The starting design is a 73-residue minibinder that sets three strands and a loop against its target, a bacterial VOC domain-containing protein.

Target sequence: MLLKQIESVVLFVQDIDATAIWYAELFQTEVQYENHHYAFIRTPGCLIGFHPQDSKCPGGAGGATVYWEVADLQDAIRRLEQRGAVLYRGPIVTSLGATAAMLLDPFGCTIGLNQSHPHSEQALQTLPSVSQQPKPMPGE

Starting binder sequence: SLPNPNAIYRNMVLFRYESPDGTIKQRSRIITFRTDEERRAKEAEAVAAGEQYARDNGYTILSIRVVKLLPAN

Here is the predicted structure of the unmutated complex.
Amino acid sequence: MLLKQIESVVLFVQDIDATAIWYAELFQTEVQYENHHYAFIRTPGCLIGFHPQDSKCPGGAGGATVYWEVADLQDAIRRLEQRGAVLYRGPIVTSLGATAAMLLDPFGCTIGLNQSHPHSEQALQTLPSVSQQPKPMPGE
Amino acid sequence: SLPNPNAIYRNMVLFRYESPDGTIKQRSRIITFRTDEERRAKEAEAVAAGEQYARDNGYTILSIRVVKLLPAN
Repeated sequence: MLLKQIESVVLFVQDIDATAIWYAELFQTEVQYENHHYAFIRTPGCLIGFHPQDSKCPGGAGGATVYWEVADLQDAIRRLEQRGAVLYRGPIVTSLGATAAMLLDPFGCTIGLNQSHPHSEQALQTLPSVSQQPKPMPGE
Repeated sequence: SLPNPNAIYRNMVLFRYESPDGTIKQRSRIITFRTDEERRAKEAEAVAAGEQYARDNGYTILSIRVVKLLPAN
């Protein structure tokens, strides 16, 4: 197989430190730096990189959106709104029976949310051990 | 005064800290405001909270920076 797995997603942004910190606090991790022009965080699914925007890669809401699986869509929307994101599209029920929404982060990049099991029976099957309390740092 | 009285403006107050073991940590607080008076008051409150966080953890504050964000509306 030529493409194996997603290793990283790169956001092209105006302010690398501010954007990286916002996502680091969201994922309860710390920002790492590779050089003067690249920051990243580690998430359970992949790295998220933060690179300076330019004319070739202006960033923002255009193009691809990353969709994250969440346990409870409405709770995720509320918690992201509390961190300064804004509901941008949805919520909707998809043709696959999931519920989904898209938010805009405070820097203009999109965050997709997907709850694969909107029906209560399926939701019960997907919640074997929900961890509850990543403690927010000073931004709360 | 700010140009649009109906806008909900936002700023991030970004803190860089050094922990006792030399590790660099970065934290943020987002404030919302409709007027410059509110902005100044909420920025001062956010700075004070970041200073208290440093005292509570034994961190040294390396820098405090304010970053303009997209409005909420």

All structures and binding effects described here are computed predictions, and none has been measured.

The binder's Met12, Leu14 and Val67 cover a helical patch that includes target Ala18, Ile21 and Trp22, while its loop residues Leu69 and Leu70 rest on target Pro106 and Phe107. Binder Arg27 and Arg65 form salt bridges with target Glu30 and Asp15, respectively. Hydrogen bonds link binder Arg10, Gln26 and Ser28 to the target's Gly84 backbone, Tyr33 and Glu25, in that order.

Each round edits the best binder so far, called the reference, and is judged against it.

## Round 1: position 27

What does Arg27Leu, in the second strand, do?

Result: Computed binding is about the same, and the reference stays. The salt bridge to target Glu30 disappears, and leucine only grazes target Glu25. That bridge seems to contribute little, as is common for charge pairs exposed to water.

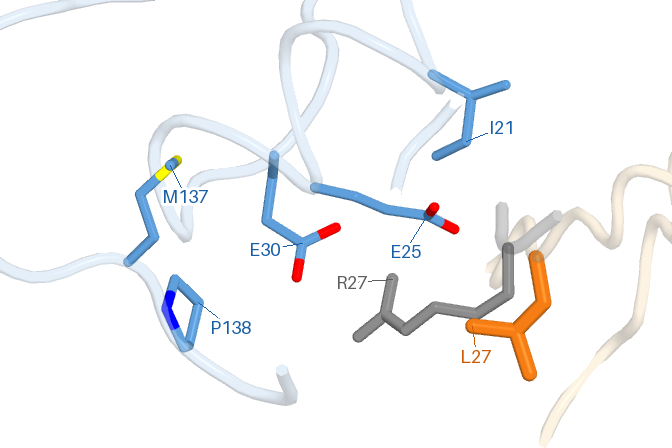
Arg27Leu near target Ile21, Glu25 and Glu30, with the old side chain gray, the new one orange and target residues blue. Each close-up shows one of several predicted models, with close polar atoms joined by dashes; only those that persist from model to model count as bonds in the text.

## Round 2: positions 28 and 70

How does Ser28Met in the second strand fare alongside Leu70Lys in the loop?

Result: The modelled interface holds about level, and neither edit is kept. Met28 trades a side-chain hydrogen bond to target Glu25 for packing against target Ile21, Trp22 and Glu25. Lys70 gives up leucine's backbone hydrogen bond to target Pro106 and its packing against Pro106 and Phe107. A gain and a loss may be cancelling.

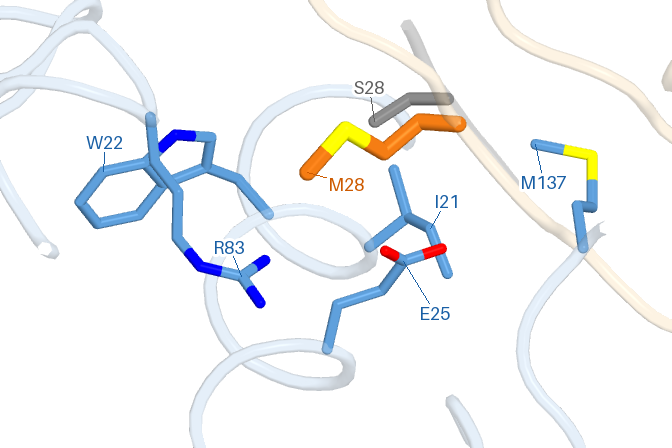
Ser28Met beside target Ile21, Trp22, Glu25 and Arg83.

## Round 3: position 69

What follows when Leu69Phe puts an aromatic ring in the loop?

Result: The modelled interface improves greatly, and this variant becomes the reference. Leucine touched target Pro106 and Phe107; phenylalanine keeps both and also reaches Trp22 and Gly84. The larger ring probably fills this mostly nonpolar site more completely. Binder Arg10 also shifts its hydrogen bonding from the backbone of target Gly84 to that of Glu81 and Gln82.

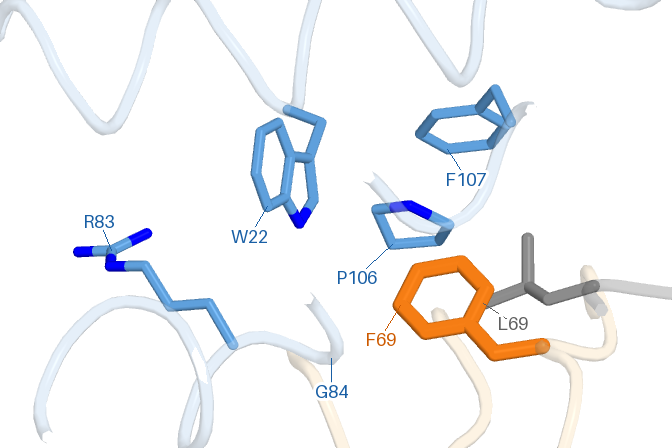
Leu69Phe among target Trp22, Gly84, Pro106 and Phe107.

## Round 4: position 26

Does Gln26Asp, in the second strand, alter predicted binding?

Result: Computed binding hardly moves, so the edit is dropped. Aspartate preserves the packing against target Ile21 and the hydrogen bond to target Tyr33, but puts a negative charge near target Asp17. A new hydrogen bond from binder Arg16 to Tyr33 may offset that repulsion.

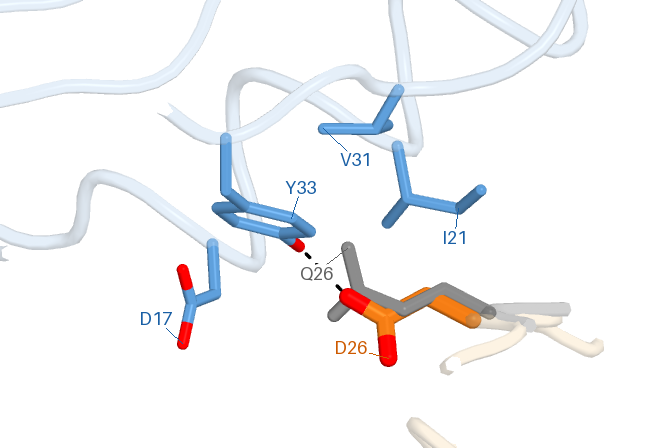
Gln26Asp with target Asp17, Ile21, Val31 and Tyr33.

## Round 5: position 12

Met12Leu exchanges one nonpolar side chain for another in the first strand. What is the effect?

Result: The variant is a poorer predicted binder, and Met12 stays. Methionine lies against target Ala18, Ile21 and Trp22, whereas leucine misses Ala18. The longer, unbranched chain probably follows this helical surface more closely.

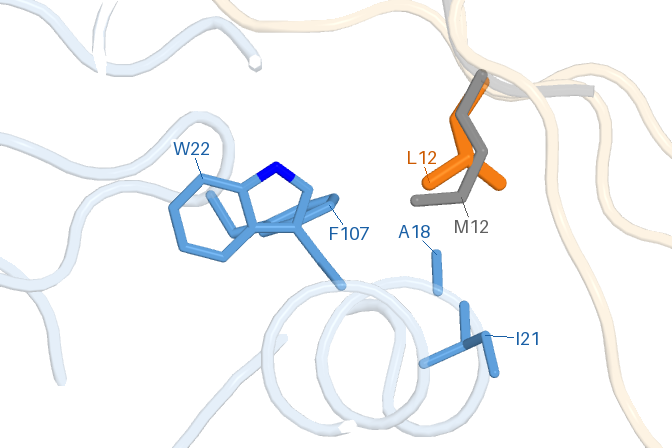
Met12Leu facing target Ala18, Ile21 and Trp22.

## Round 6: positions 65 and 69

What happens with Arg65Glu in the third strand and Phe69Tyr in the loop?

Result: Computed binding goes down sharply, and both edits are discarded. The variant cannot be placed reliably on the target, so its contacts are unknown. Glutamate could repel target Asp15, arginine's former partner, and tyrosine could push a hydroxyl into the nonpolar site by target Trp22 and Phe107. Either or both may be responsible.

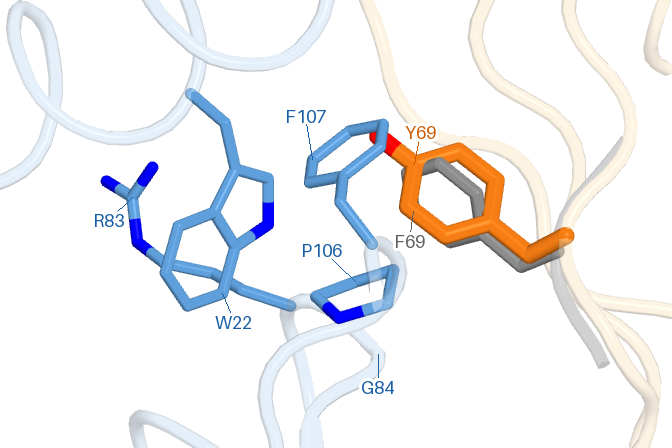
Phe69Tyr, laid onto the earlier design's pose, near target Trp22, Pro106 and Phe107.

## Round 7: position 10

How does the design respond to Arg10Pro in the first strand?

Result: The modelled interaction gets weaker, so Arg10 remains. Arginine lay against target Gln82 and hydrogen-bonded to the backbone of Glu81 and Gln82, while proline makes no lasting contact. Proline cannot donate hydrogen bonds and tends to disturb strands, either of which could explain the loss.

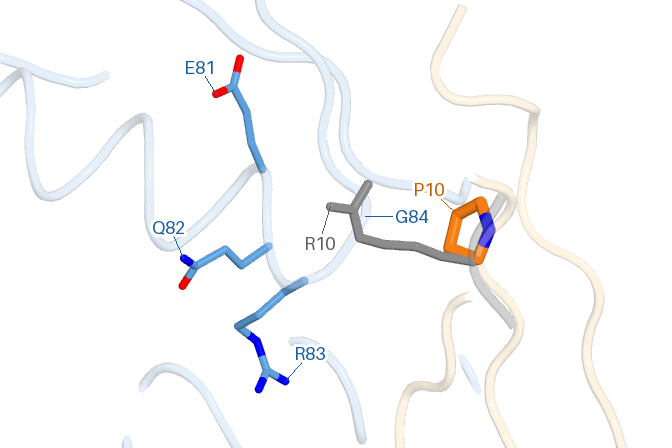
Arg10Pro opposite target Glu81, Gln82, Arg83 and Gly84.

## Round 8: position 16

Further along the first strand, what does Arg16Leu do?

Result: The modelled interface deteriorates severely, and the edit is rejected. Arginine only brushed target Tyr33, and leucine has no consistent partner. These contacts do not explain so large a drop.

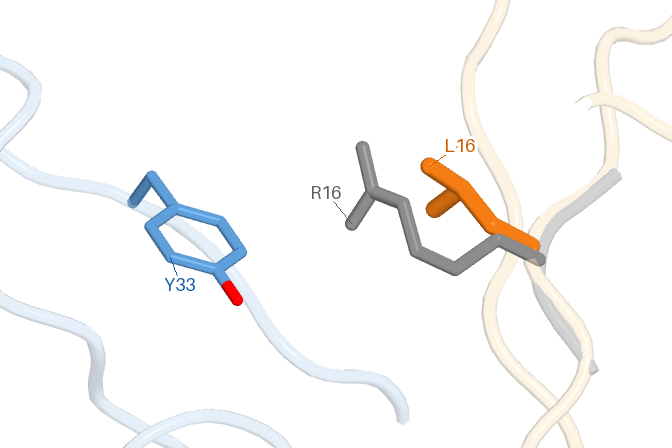
Arg16Leu near target Tyr33.

## Round 9: positions 16 and 72

What comes of pairing Arg16Lys in the first strand with Ala72Arg in the loop?

Result: Computed binding goes up, and both edits enter the reference. Lys16 forms a salt bridge with target Asp17 in place of arginine's faint touch on Tyr33. Arg72 settles against target Val86, which alanine scarcely reached. Charge pairing and added packing are both plausible contributors, but their shares cannot be separated.

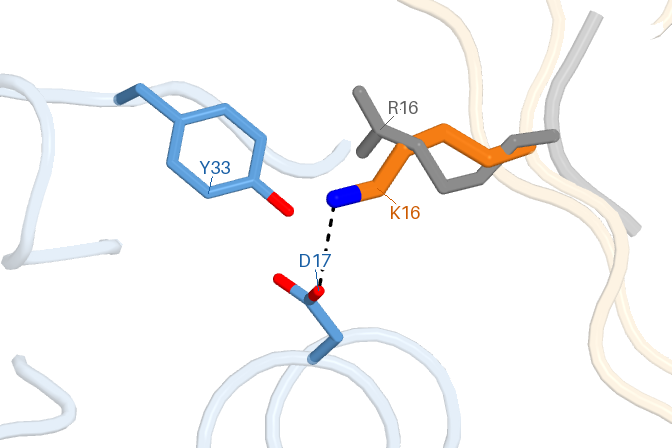
Arg16Lys with target Asp17 and Tyr33.

## Round 10: position 69

How does the loop edit Phe69Arg compare with the reference?

Result: It gives a far poorer predicted binder, so Phe69 stays. The ring was touching target Gly84, Pro106 and Phe107, and arginine finds no stable contact. A charged group is costly to remove from water, which probably keeps it out of this nonpolar site.

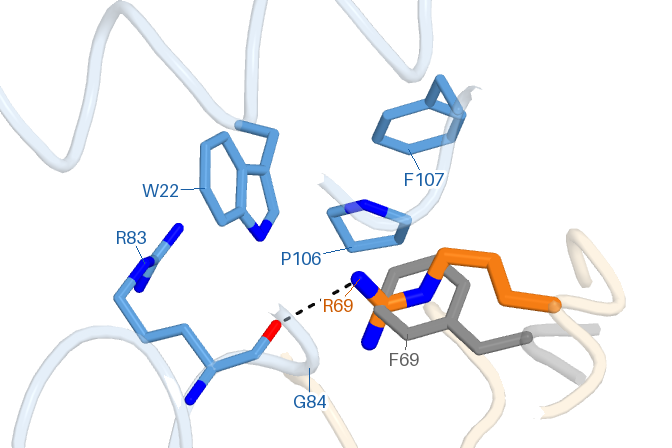
Phe69Arg by target Trp22, Gly84, Pro106 and Phe107.

## Round 11: positions 27 and 69

What do Arg27Met in the second strand and Phe69Val in the loop do together?

Result: The modelled interaction gets much weaker, and neither edit is kept. Met27 loses the salt bridge to target Glu30. Val69 still meets target Pro106 and Phe107 but no longer Gly84, and elsewhere binder Met12 and Leu14 lose target Ile21 and Asp17, respectively. Since the bridge was dispensable in round 1, valine's small size is the likelier cause, though it is not tested alone.

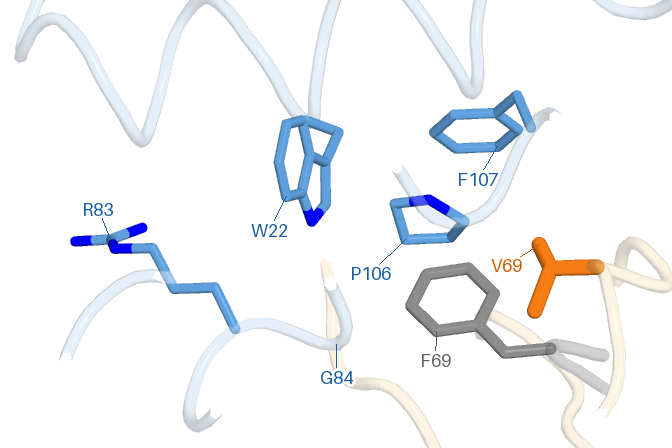
Phe69Val amid target Trp22, Gly84, Pro106 and Phe107.

## Round 12: position 72

Near the end of the binder's chain, what is the effect of Arg72Tyr?

Result: The modelled interaction is about as strong as before, and Arg72 stays. Tyrosine keeps the contact with target Val86, adds Leu104, and hydrogen-bonds to the target backbone at Asp105 and Gly108. Binder Leu70 also gains packing against target Pro106 and Phe107. Why these additions bring no clear benefit is not evident.

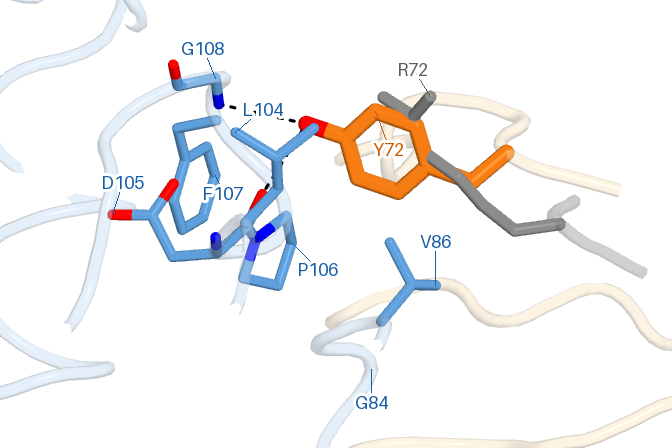
Arg72Tyr alongside target Val86, Leu104, Asp105 and Gly108.

## Round 13: position 26

Gln26Leu makes a second-strand position nonpolar. How does it fare?

Result: The variant is a better predicted binder and becomes the reference. Leucine gives up the hydrogen bond to target Tyr33 but still lies against Ile21 and Tyr33, and adds target Asp17 and Val31. Binder Ile24 now meets Tyr33 too. Broader nonpolar packing seems worth more here than the hydrogen bond that glutamine and aspartate both made.

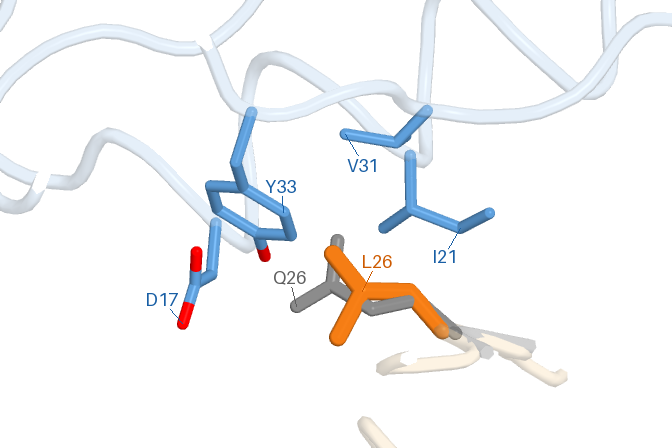
Gln26Leu among target Asp17, Ile21, Val31 and Tyr33.

## Round 14: positions 10 and 65

What follows from Arg10Ser and Arg65His, in the first and third strands?

Result: Computed binding goes down, and both arginines stay. Ser10 loses the hold on target Gln82, while His65 only skims target Asp15, the former salt-bridge partner. Binder Leu14 also slips off target Ile21. Shorter reach at either edited position could account for the decline.

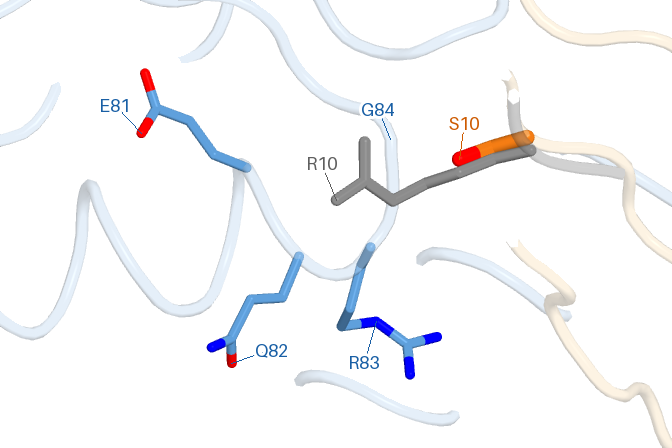
Arg10Ser across from target Glu81, Gln82, Arg83 and Gly84.

## Round 15: position 28

Does Ser28His, in the second strand, make a difference?

Result: Computed binding is essentially unchanged, and Ser28 is retained. Histidine still touches target Ile21 and hydrogen-bonds to Glu25, and adds a bond to target Arg83. However, the backbone hydrogen bond to Glu25 goes, as does binder Leu14's contact with Ile21, so the exchange may be roughly even.

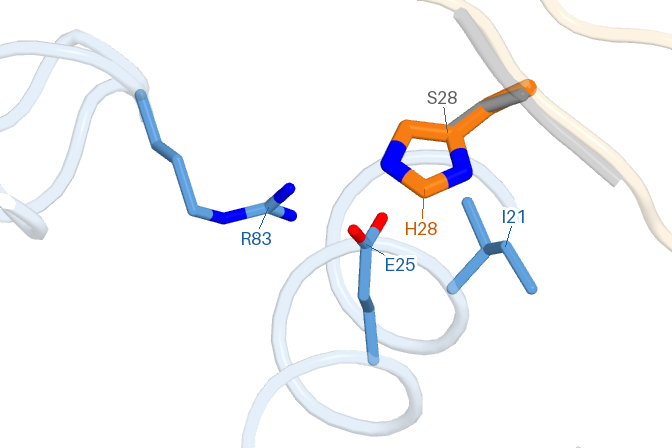
Ser28His next to target Ile21, Glu25 and Arg83.

## Round 16: positions 30 and 65

How do Ile30Ser in the second strand and Arg65Tyr in the third affect the design?

Result: The modelled interface deteriorates greatly, leaving the reference in place. Ser30 loses isoleucine's packing against target Arg83. Tyr65 touches and hydrogen-bonds to target Asp15 but has no charge to pair with it. Binder Met12 also loses target Trp22, and binder Phe69 loses target Gly84, suggesting that the disturbance spreads into the nonpolar core.

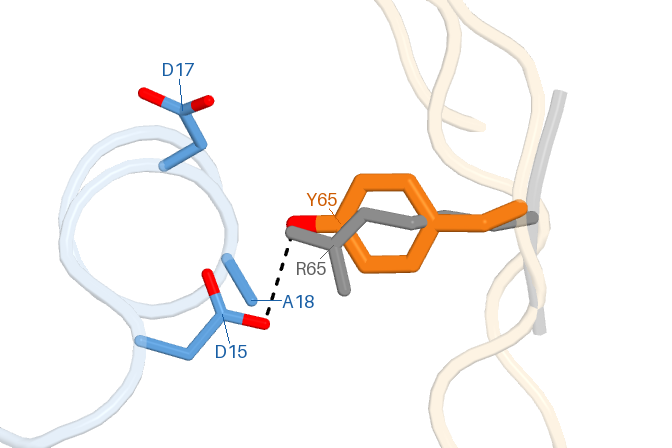
Arg65Tyr beside target Asp15, Asp17 and Ala18.

## Round 17: positions 30 and 65

At the same strand positions, what do Ile30Val and Arg65Ala do?

Result: The modelled interaction gets weaker, and neither edit is adopted. Both side chains lose their hold on the target, Val30 at Arg83 and Ala65 at Asp15, and binder Leu14 loses target Ile21. The missing packing, the missing salt bridge or both may be the cause.

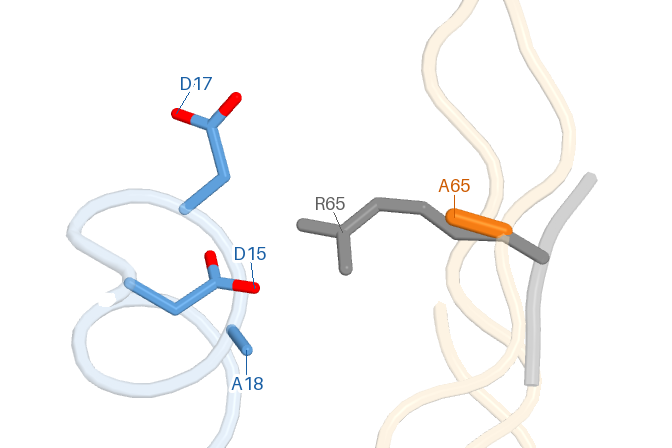
Arg65Ala near target Asp15, Asp17 and Ala18.

## What the target wants

The best design is the reference from round 13, carrying Arg16Lys, Gln26Leu, Leu69Phe and Ala72Arg. It is a far better predicted binder than the start, and its interface is modelled with confidence.

Final binder sequence: SLPNPNAIYRNMVLFKYESPDGTIKLRSRIITFRTDEERRAKEAEAVAAGEQYARDNGYTILSIRVVKFLPRN

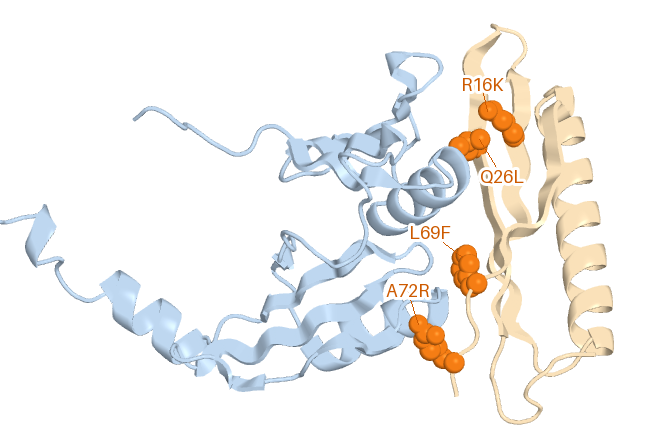
The whole final complex, with the target pale blue, the binder pale orange and side chains that differ from the start as orange spheres.

The predictions favor a closely fitted nonpolar core. This means phenylalanine at binder position 69 against target Trp22, Gly84, Pro106 and Phe107, methionine at 12 across target Ala18, Ile21 and Trp22, and leucine at 26 against target Ile21, Val31 and Tyr33.

Around that core they favor long, positively charged side chains: binder Arg10 at the backbone of target Gln82, and binder Lys16 and Arg65 opposite target Asp17 and Asp15. Binder Ile30 adds packing against target Arg83. The support for Lys16, Ile30 and Arg65 comes from paired edits and is less certain. Binder positions 27, 28 and 72 look more tolerant, accepting leucine, histidine and tyrosine, respectively.

In the binder, the predictions disfavor arginine at 69, leucine at 12 or 16, and proline at 10. Paired edits also caution against valine or tyrosine at 69, a smaller side chain at 30, and removing the positive charge at 65.